Design review of an antibody Fv against a BolA-like protein from Pentapetalae

Target sequence: MKMKEQVESSLRAKLNPSHLEVVDMSGGCGAKFSIVIVTEQFEGKRLLERHRMVNGALAEEMKEIHALSITKALTPEQWKQQQESEKPQAAA

Starting Fv: VH: EVQLVESGGGLVQPGGSLRLSCAASGYTLSKYHMNWVRQAPGKGLEWVGDIVISSGTTNYNQNFKDRFTISRDKSKNTAYLQMNSLRAEDTAVYYCARWDEPNYDQPYKFYWGQGTLVTVSS VL: DIQMTQSPSSLSASVGDRVTITCRASESVSEFGLNFLNWFQQKPGKAPKLLIYSASTLQSGVPSRFSGSGSGTDFTLTISSLQPEDFATYYCHQGAFEPLAFGQGTKVEIK

Predicted structure:
Amino acid sequence: MKMKEQVESSLRAKLNPSHLEVVDMSGGCGAKFSIVIVTEQFEGKRLLERHRMVNGALAEEMKEIHALSITKALTPEQWKQQQESEKPQAAA
Amino acid sequence: EVQLVESGGGLVQPGGSLRLSCAASGYTLSKYHMNWVRQAPGKGLEWVGDIVISSGTTNYNQNFKDRFTISRDKSKNTAYLQMNSLRAEDTAVYYCARWDEPNYDQPYKFYWGQGTLVTVSS
Amino acid sequence: DIQMTQSPSSLSASVGDRVTITCRASESVSEFGLNFLNWFQQKPGKAPKLLIYSASTLQSGVPSRFSGSGSGTDFTLTISSLQPEDFATYYCHQGAFEPLAFGQGTKVEIK
């Protein structure tokens, strides 16, 4: 099993995301990942705790990973708001 | 834009109670912490506690949690600070504040109300 | 709970002076390359105004004479050339863990 699939599996199992993007930034070598993760489990959590939750979920994988970049760590409501704010505004 | 308006301040006698309101208006991303911060005359800022409007989850400065209760009305986008057993040293301007932490590519956004004065005096 | 200690509690300075204020946290407020230390300015009768967030990032509209540095437990706010409008009280603030905390403040007065 490739490291990318292990990272995805661990995040899904432990954080139950409604949206998840895991990108291997090391050309497929499994050494560096960029993550967008959306889960209700972030509700009421400040940014530092969200990072701790993701890193904690990947404790075993972090033994092999050189770098982890969490580019978004949002609740589903926060995610929906960002997606809606990117749409063109139609006049009423 | 986000606006925060505190209300409910005034003069109260020692031992009395008072409920402050913080109404939020304007564009709002999803629920973040609504904070209460107080400042006694000539003194520094003191964090009282916060609440997540959507869930009702609260956190308190330990010095206040026996006498002060933070609550919210989700439908009105409003937070409340219930203050009981008031003492002269509780005299302060009480601010509500919404602090939208940066996420990786978003800047910090801080919103403060104008403050409401609570005076505890005989 | 994380305690925030500022130094000095007050200072007197002249226009044009370089002013340095320090803030020490009882536990680290930095992790994963993130700094959860903010600086606020407050003038009498007004709500605080954000100057610097994430230890060193200047808030939009804040003059470049303000700068911040540090990580972990030790942080510094610097005003490179004090202006008349900079006489105020300055607070550090940690936003990492609840209960959140402010430093006790540093009052900068005109000499």

The site combined a helical face of the target (Leu47, Leu48, His51, Arg52, Asn55), an adjoining loop (Glu43, Gly44, Arg46), and a region running from Thr71 and Lys72 into the helix bearing Glu77 and Gln78. The light chain (LC) covered the helical face, the heavy chain (HC) reached the rest, and both met at Arg46. Binder residues are marked HC or LC and numbered sequentially along each chain; unmarked residues are the target's. All structures and binding effects were computed, and none was measured. Each mutant was compared with the best design up to that point, called the parent sequence.

LC F32L replaced a CDR-L1 ring that lay against Leu48, His51, Arg52 and Asn55. Taken on its own, it was predicted to disfavor binding. The mutant could not be placed reliably on the target, suggesting that leucine was too small to stand in for a broad aromatic face.

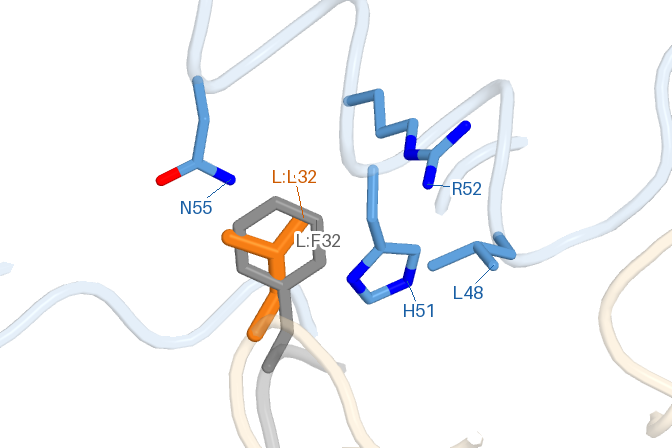
LC F32L beside Leu48, His51, Arg52 and Asn55, with the old side chain gray, the new one orange and target residues blue. Each close-up shows one of several predicted models, with close polar atoms joined by dashes; the text counts only contacts that most of the models share.

HC H33L changed a histidine that rested on Gly44 and Arg46 and hydrogen-bonded to the Gly44 backbone. Predicted binding stayed put. Leucine kept only the Arg46 packing, while HC Lys31 gained contact with Glu43 and LC Glu31 stopped packing on Arg52. The histidine's hydrogen bond seemed dispensable.

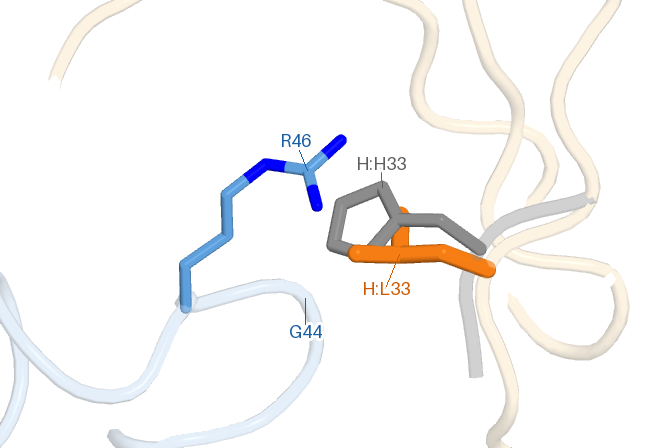
HC H33L with Gly44 and Arg46.

HC Y27I altered a tyrosine that only grazed Gln81. Versus the parent sequence, this mutant was probably an equally good binder. Isoleucine made no lasting contact, and so peripheral a position likely had little to lose.

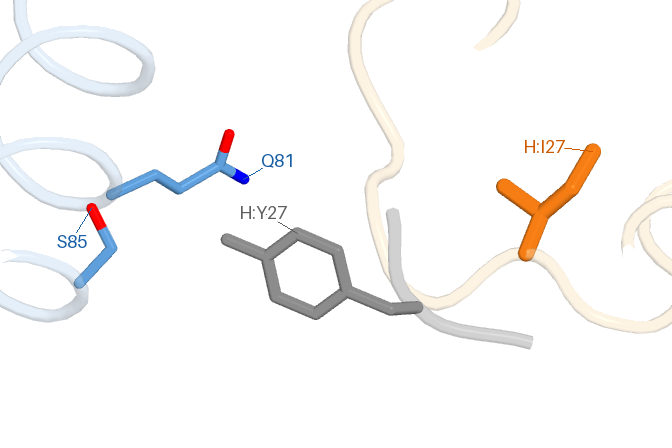
HC Y27I with Gln81 and Ser85.

HC K31R/H33Y/N103T changed the lysine paired with Glu77, the histidine on Gly44 and Arg46, and an asparagine bonded to the Ala73 backbone. For this mutant, binding was expected to be weaker than the parent's. No dependable pose emerged. The larger side chains at HC 31 and 33 may have crowded the target loop, but no replacement could be singled out.

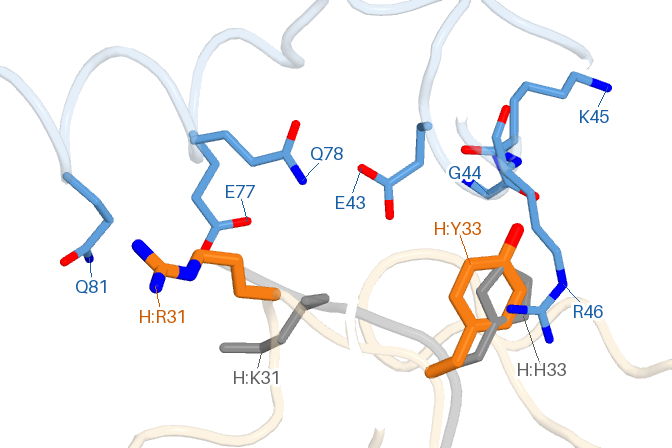
HC K31R/H33Y overlaid on the parent's pose, with Glu43 through Arg46, Glu77, Gln78 and Gln81.

HC Y32F removed the hydroxyl from a tyrosine with no persistent target contact. By itself, it appeared binding-neutral in the prediction. Phenylalanine made no steady contact either, so the hydroxyl probably contributed little.

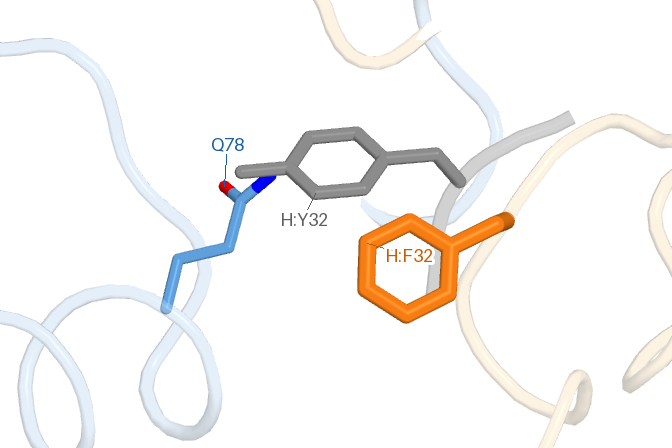
HC Y32F with Gln78.

HC Y104K replaced a CDR-H3 ring that leaned on Thr71. Computed binding held about level. Lysine also packed there and formed a backbone-to-backbone hydrogen bond with Thr71, suggesting that this contact did not need a ring.

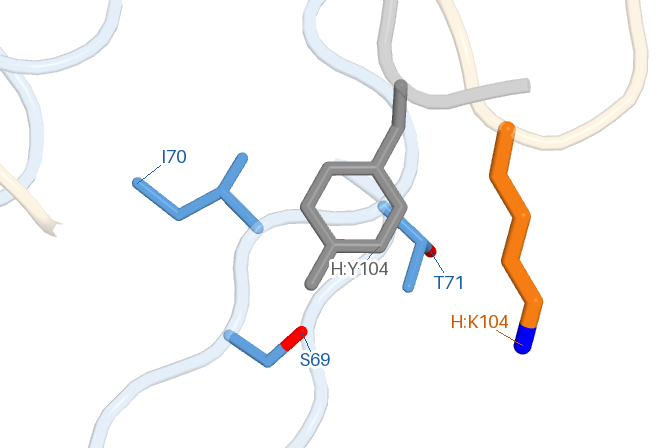
HC Y104K with Ser69, Ile70 and Thr71.

HC K31G removed the side chain that formed a salt bridge with Glu77. Against the parent sequence, this mutant was predicted to be the stronger binder, and it became the new parent. The glycine backbone hydrogen-bonded to Gln78. Shedding a long side chain may have let CDR-H1 settle closer, which could outweigh an exposed, flexible ion pair.

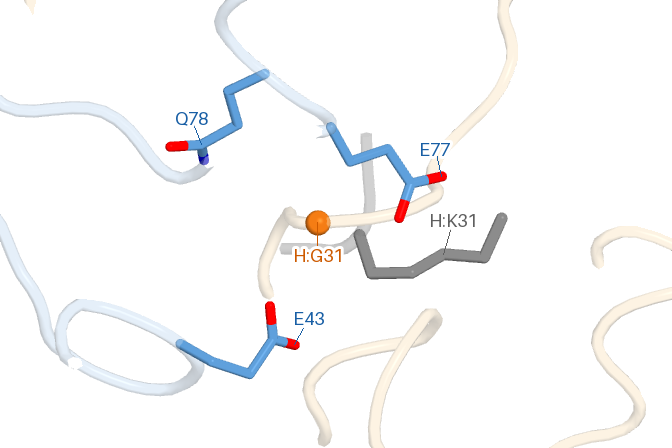
HC K31G with Glu43, Glu77 and Gln78.

HC N35W/N103H with LC L100Q changed asparagines that now only brushed Arg46 and Leu74, respectively, and a leucine packed on Arg46. Binding was expected to fall below the parent's. HC Trp35 found no steady contact, HC His103 packed on Leu74 and Gln78, and LC Gln100 stayed on Arg46, but LC Phe97 lost Leu48. A bulky tryptophan near the junction of the two chains may have disturbed them, although it was never tested separately.

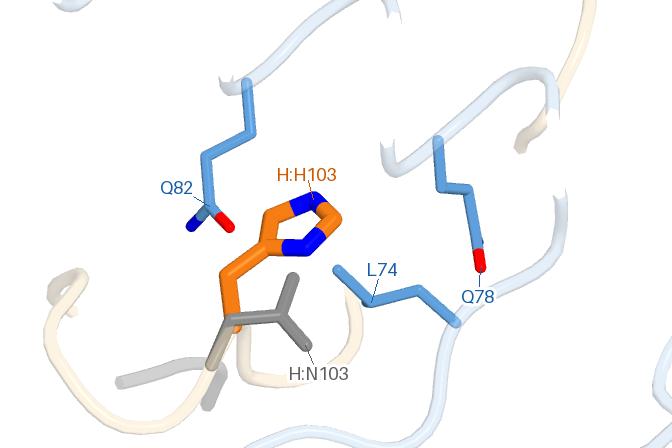
HC N103H with Leu74, Gln78 and Gln82.

HC N103T changed only the asparagine skimming Leu74. Taken alone, it was predicted to favor binding and was carried forward. Threonine packed on Lys72, and HC Tyr104 gained a backbone hydrogen bond with Thr71. Its β-branched side chain plausibly steadied CDR-H3 beside the target strand. The earlier triple mutant containing it had therefore probably suffered from its other replacements or their combination.

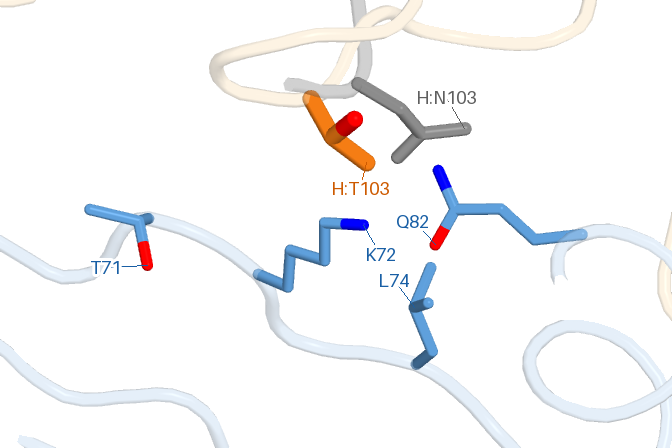
HC N103T with Thr71, Lys72, Leu74 and Gln82.

LC G95N added a side chain where glycine had only a glancing contact with Arg46. Modelled binding stayed about the same, and the parent was kept. Asparagine made no lasting target contact, though HC Pro102 gained packing on Leu47. The position apparently had room to spare.

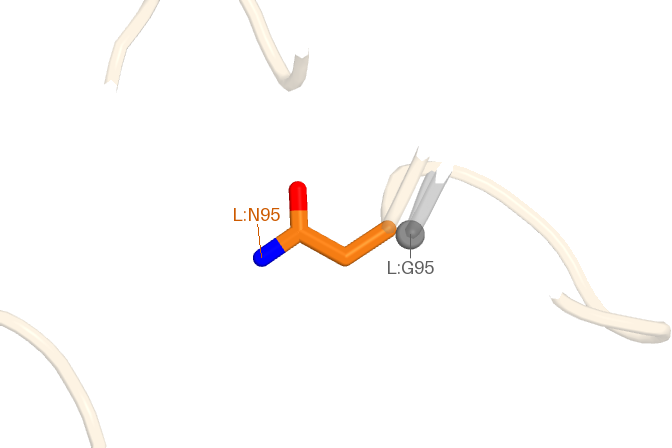
LC G95N, with no target residue near enough to draw.

HC G31N/S54A/Y104K changed the glycine bonded to Gln78, a serine hydrogen-bonded to Glu43, and the tyrosine on Thr71. Versus the parent sequence, this mutant was probably the weaker binder. HC Asn31 bonded to Glu43 and Thr75 and packed on Thr75 and Gln78, and HC Lys104 held Thr71. However, HC Ala54 could not keep the serine's bond, and HC Asp105 lost its salt bridge with Lys72. Those losses may have outweighed the gains, with no single replacement clearly responsible.

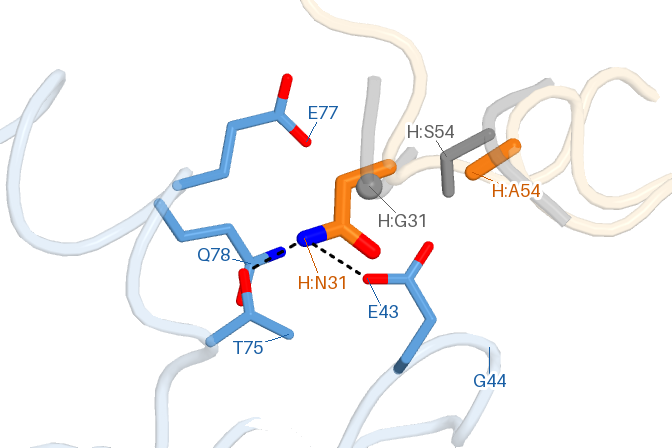
HC G31N/S54A with Glu43, Gly44, Thr75, Glu77 and Gln78.

HC S30N/G31E/E101Q changed a serine at the fringe of Glu77 and Gln81, the glycine on Gln78, and a glutamate that packed on Arg46 and Leu47 and bonded to the Leu47 backbone. Binding was expected to be far weaker than the parent's. HC Asn30 stayed peripheral. HC Glu31 paired with Arg50 and bonded to Gly44 and Gln78, but sat close to the like charge of Glu43. HC Gln101 barely reached Leu47, HC Tyr32 left Gln78, and HC Tyr104 shifted onto His51 and Ile70, losing its Thr71 bond. Repulsion and a loosened CDR-H3 were both plausible causes.

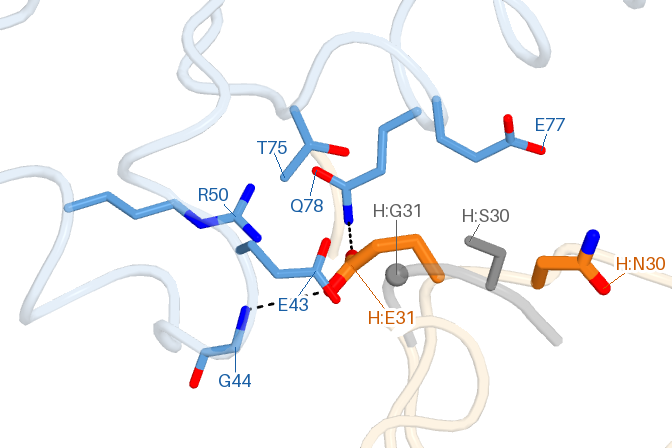
HC S30N/G31E with Glu43, Gly44, Arg50, Thr75, Glu77 and Gln78.

HC H33W/V52T with LC E31W changed the histidine on Gly44 and Arg46, a valine on Gly44, and a glutamate that touched Leu48 and paired with Arg52. Together, they were predicted to disfavor binding heavily. HC Trp33 spread over Gly44 through Arg46, and HC Thr52 bonded to Glu43. LC Trp31 covered Leu48, His51 and Arg52 without the salt bridge, while LC Phe32 lost Leu48 and His51 and HC Tyr32 lost Gln78. The new LC ring may have displaced a better-placed neighbor, though the HC replacements could also have contributed.

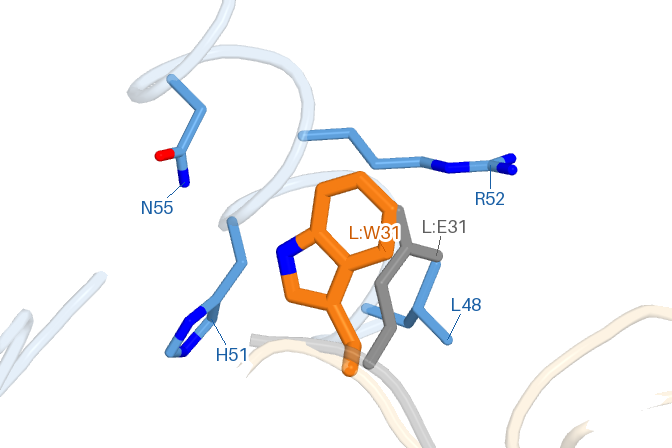
LC E31W with Leu48, His51, Arg52 and Asn55.

LC E98D shortened a glutamate that packed and paired with Arg46. Predicted binding was essentially unchanged, so the parent stood. Aspartate kept both interactions, suggesting that charge mattered more than reach. Packing by HC Glu101 on Arg46, HC Thr103 on Lys72 and HC Gln106 on Gln82 lapsed at no evident cost.

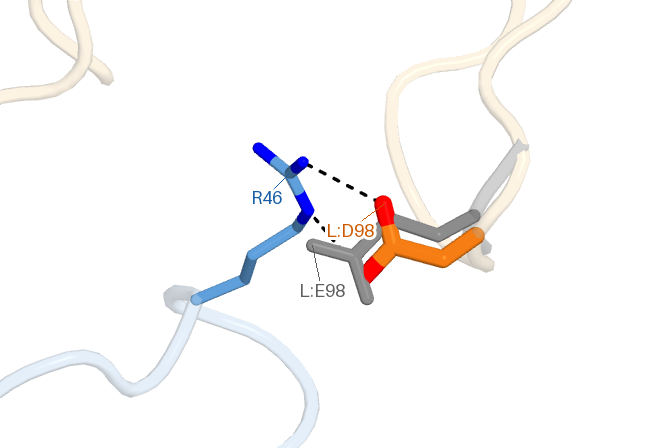
LC E98D with Arg46.

HC H33Q with LC G95N/E98D changed the histidine on Gly44 and Arg46, the glycine grazing Arg46, and the glutamate paired with it. Versus the parent sequence, this mutant was predicted to be the stronger binder, and all three replacements were kept. HC Gln33 and LC Asn95 touched the target only lightly, and LC Asp98 held its salt bridge. HC Ser54 lost its Glu43 bond, and HC Glu101 and HC Thr103 stopped packing on Arg46 and Lys72, so the contacts did not explain the gain. Both LC replacements had been neutral singly, which pointed to the glutamine or to a joint effect.

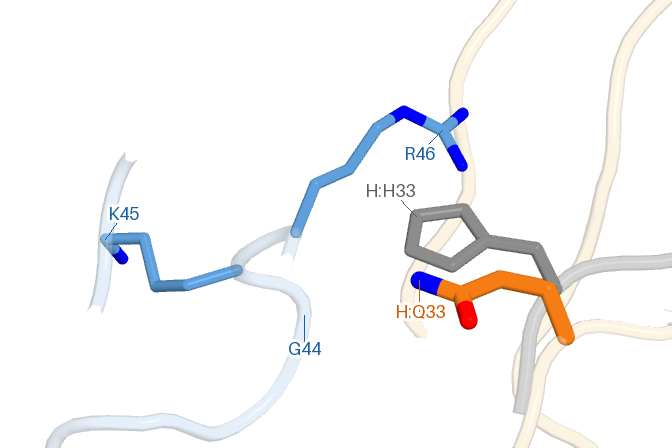
HC H33Q with Gly44, Lys45 and Arg46.

That mutant was the best design overall. It carried HC K31G/H33Q/N103T and LC G95N/E98D, had a confidently modelled interface, and was predicted to bind far better than the starting Fv.

Final Fv: VH: EVQLVESGGGLVQPGGSLRLSCAASGYTLSGYQMNWVRQAPGKGLEWVGDIVISSGTTNYNQNFKDRFTISRDKSKNTAYLQMNSLRAEDTAVYYCARWDEPTYDQPYKFYWGQGTLVTVSS VL: DIQMTQSPSSLSASVGDRVTITCRASESVSEFGLNFLNWFQQKPGKAPKLLIYSASTLQSGVPSRFSGSGSGTDFTLTISSLQPEDFATYYCHQNAFDPLAFGQGTKVEIK

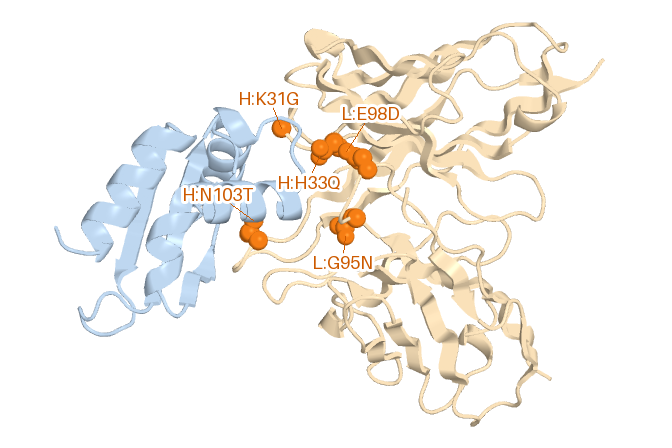
The final complex, with the target pale blue, the binder pale orange and side chains that differ from the start as orange spheres.

On the target's helical face, the predictions favored hydrophobic cover from LC Phe32, LC Leu34, LC Phe36 and LC Phe97, with an aromatic ring at LC 32 in particular. The basic residues around it were matched by acids: HC Asp50 and either acid at LC 98 for Arg46, LC Glu31 for Arg52, and HC Asp105 for Lys72, although that aspartate also lay near Glu86. LC Leu100 added packing on Arg46, and Glu43 took a hydrogen bond from a CDR-H2 serine, HC Ser55 in the final design. Glycine was favored at HC 31, with its backbone on Gln78, and threonine at HC 103, beside the backbone contact between HC 104 and Thr71.

The predictions argued against shrinking LC Phe32. Less certainly, since these came only in combinations, they disfavored restoring a side chain at HC 31 (especially an acid near Glu43), large aromatics at HC 33, HC 35 or LC 31, and neutralizing HC Glu101. Added contacts were a poor guide when they came at the expense of existing ones.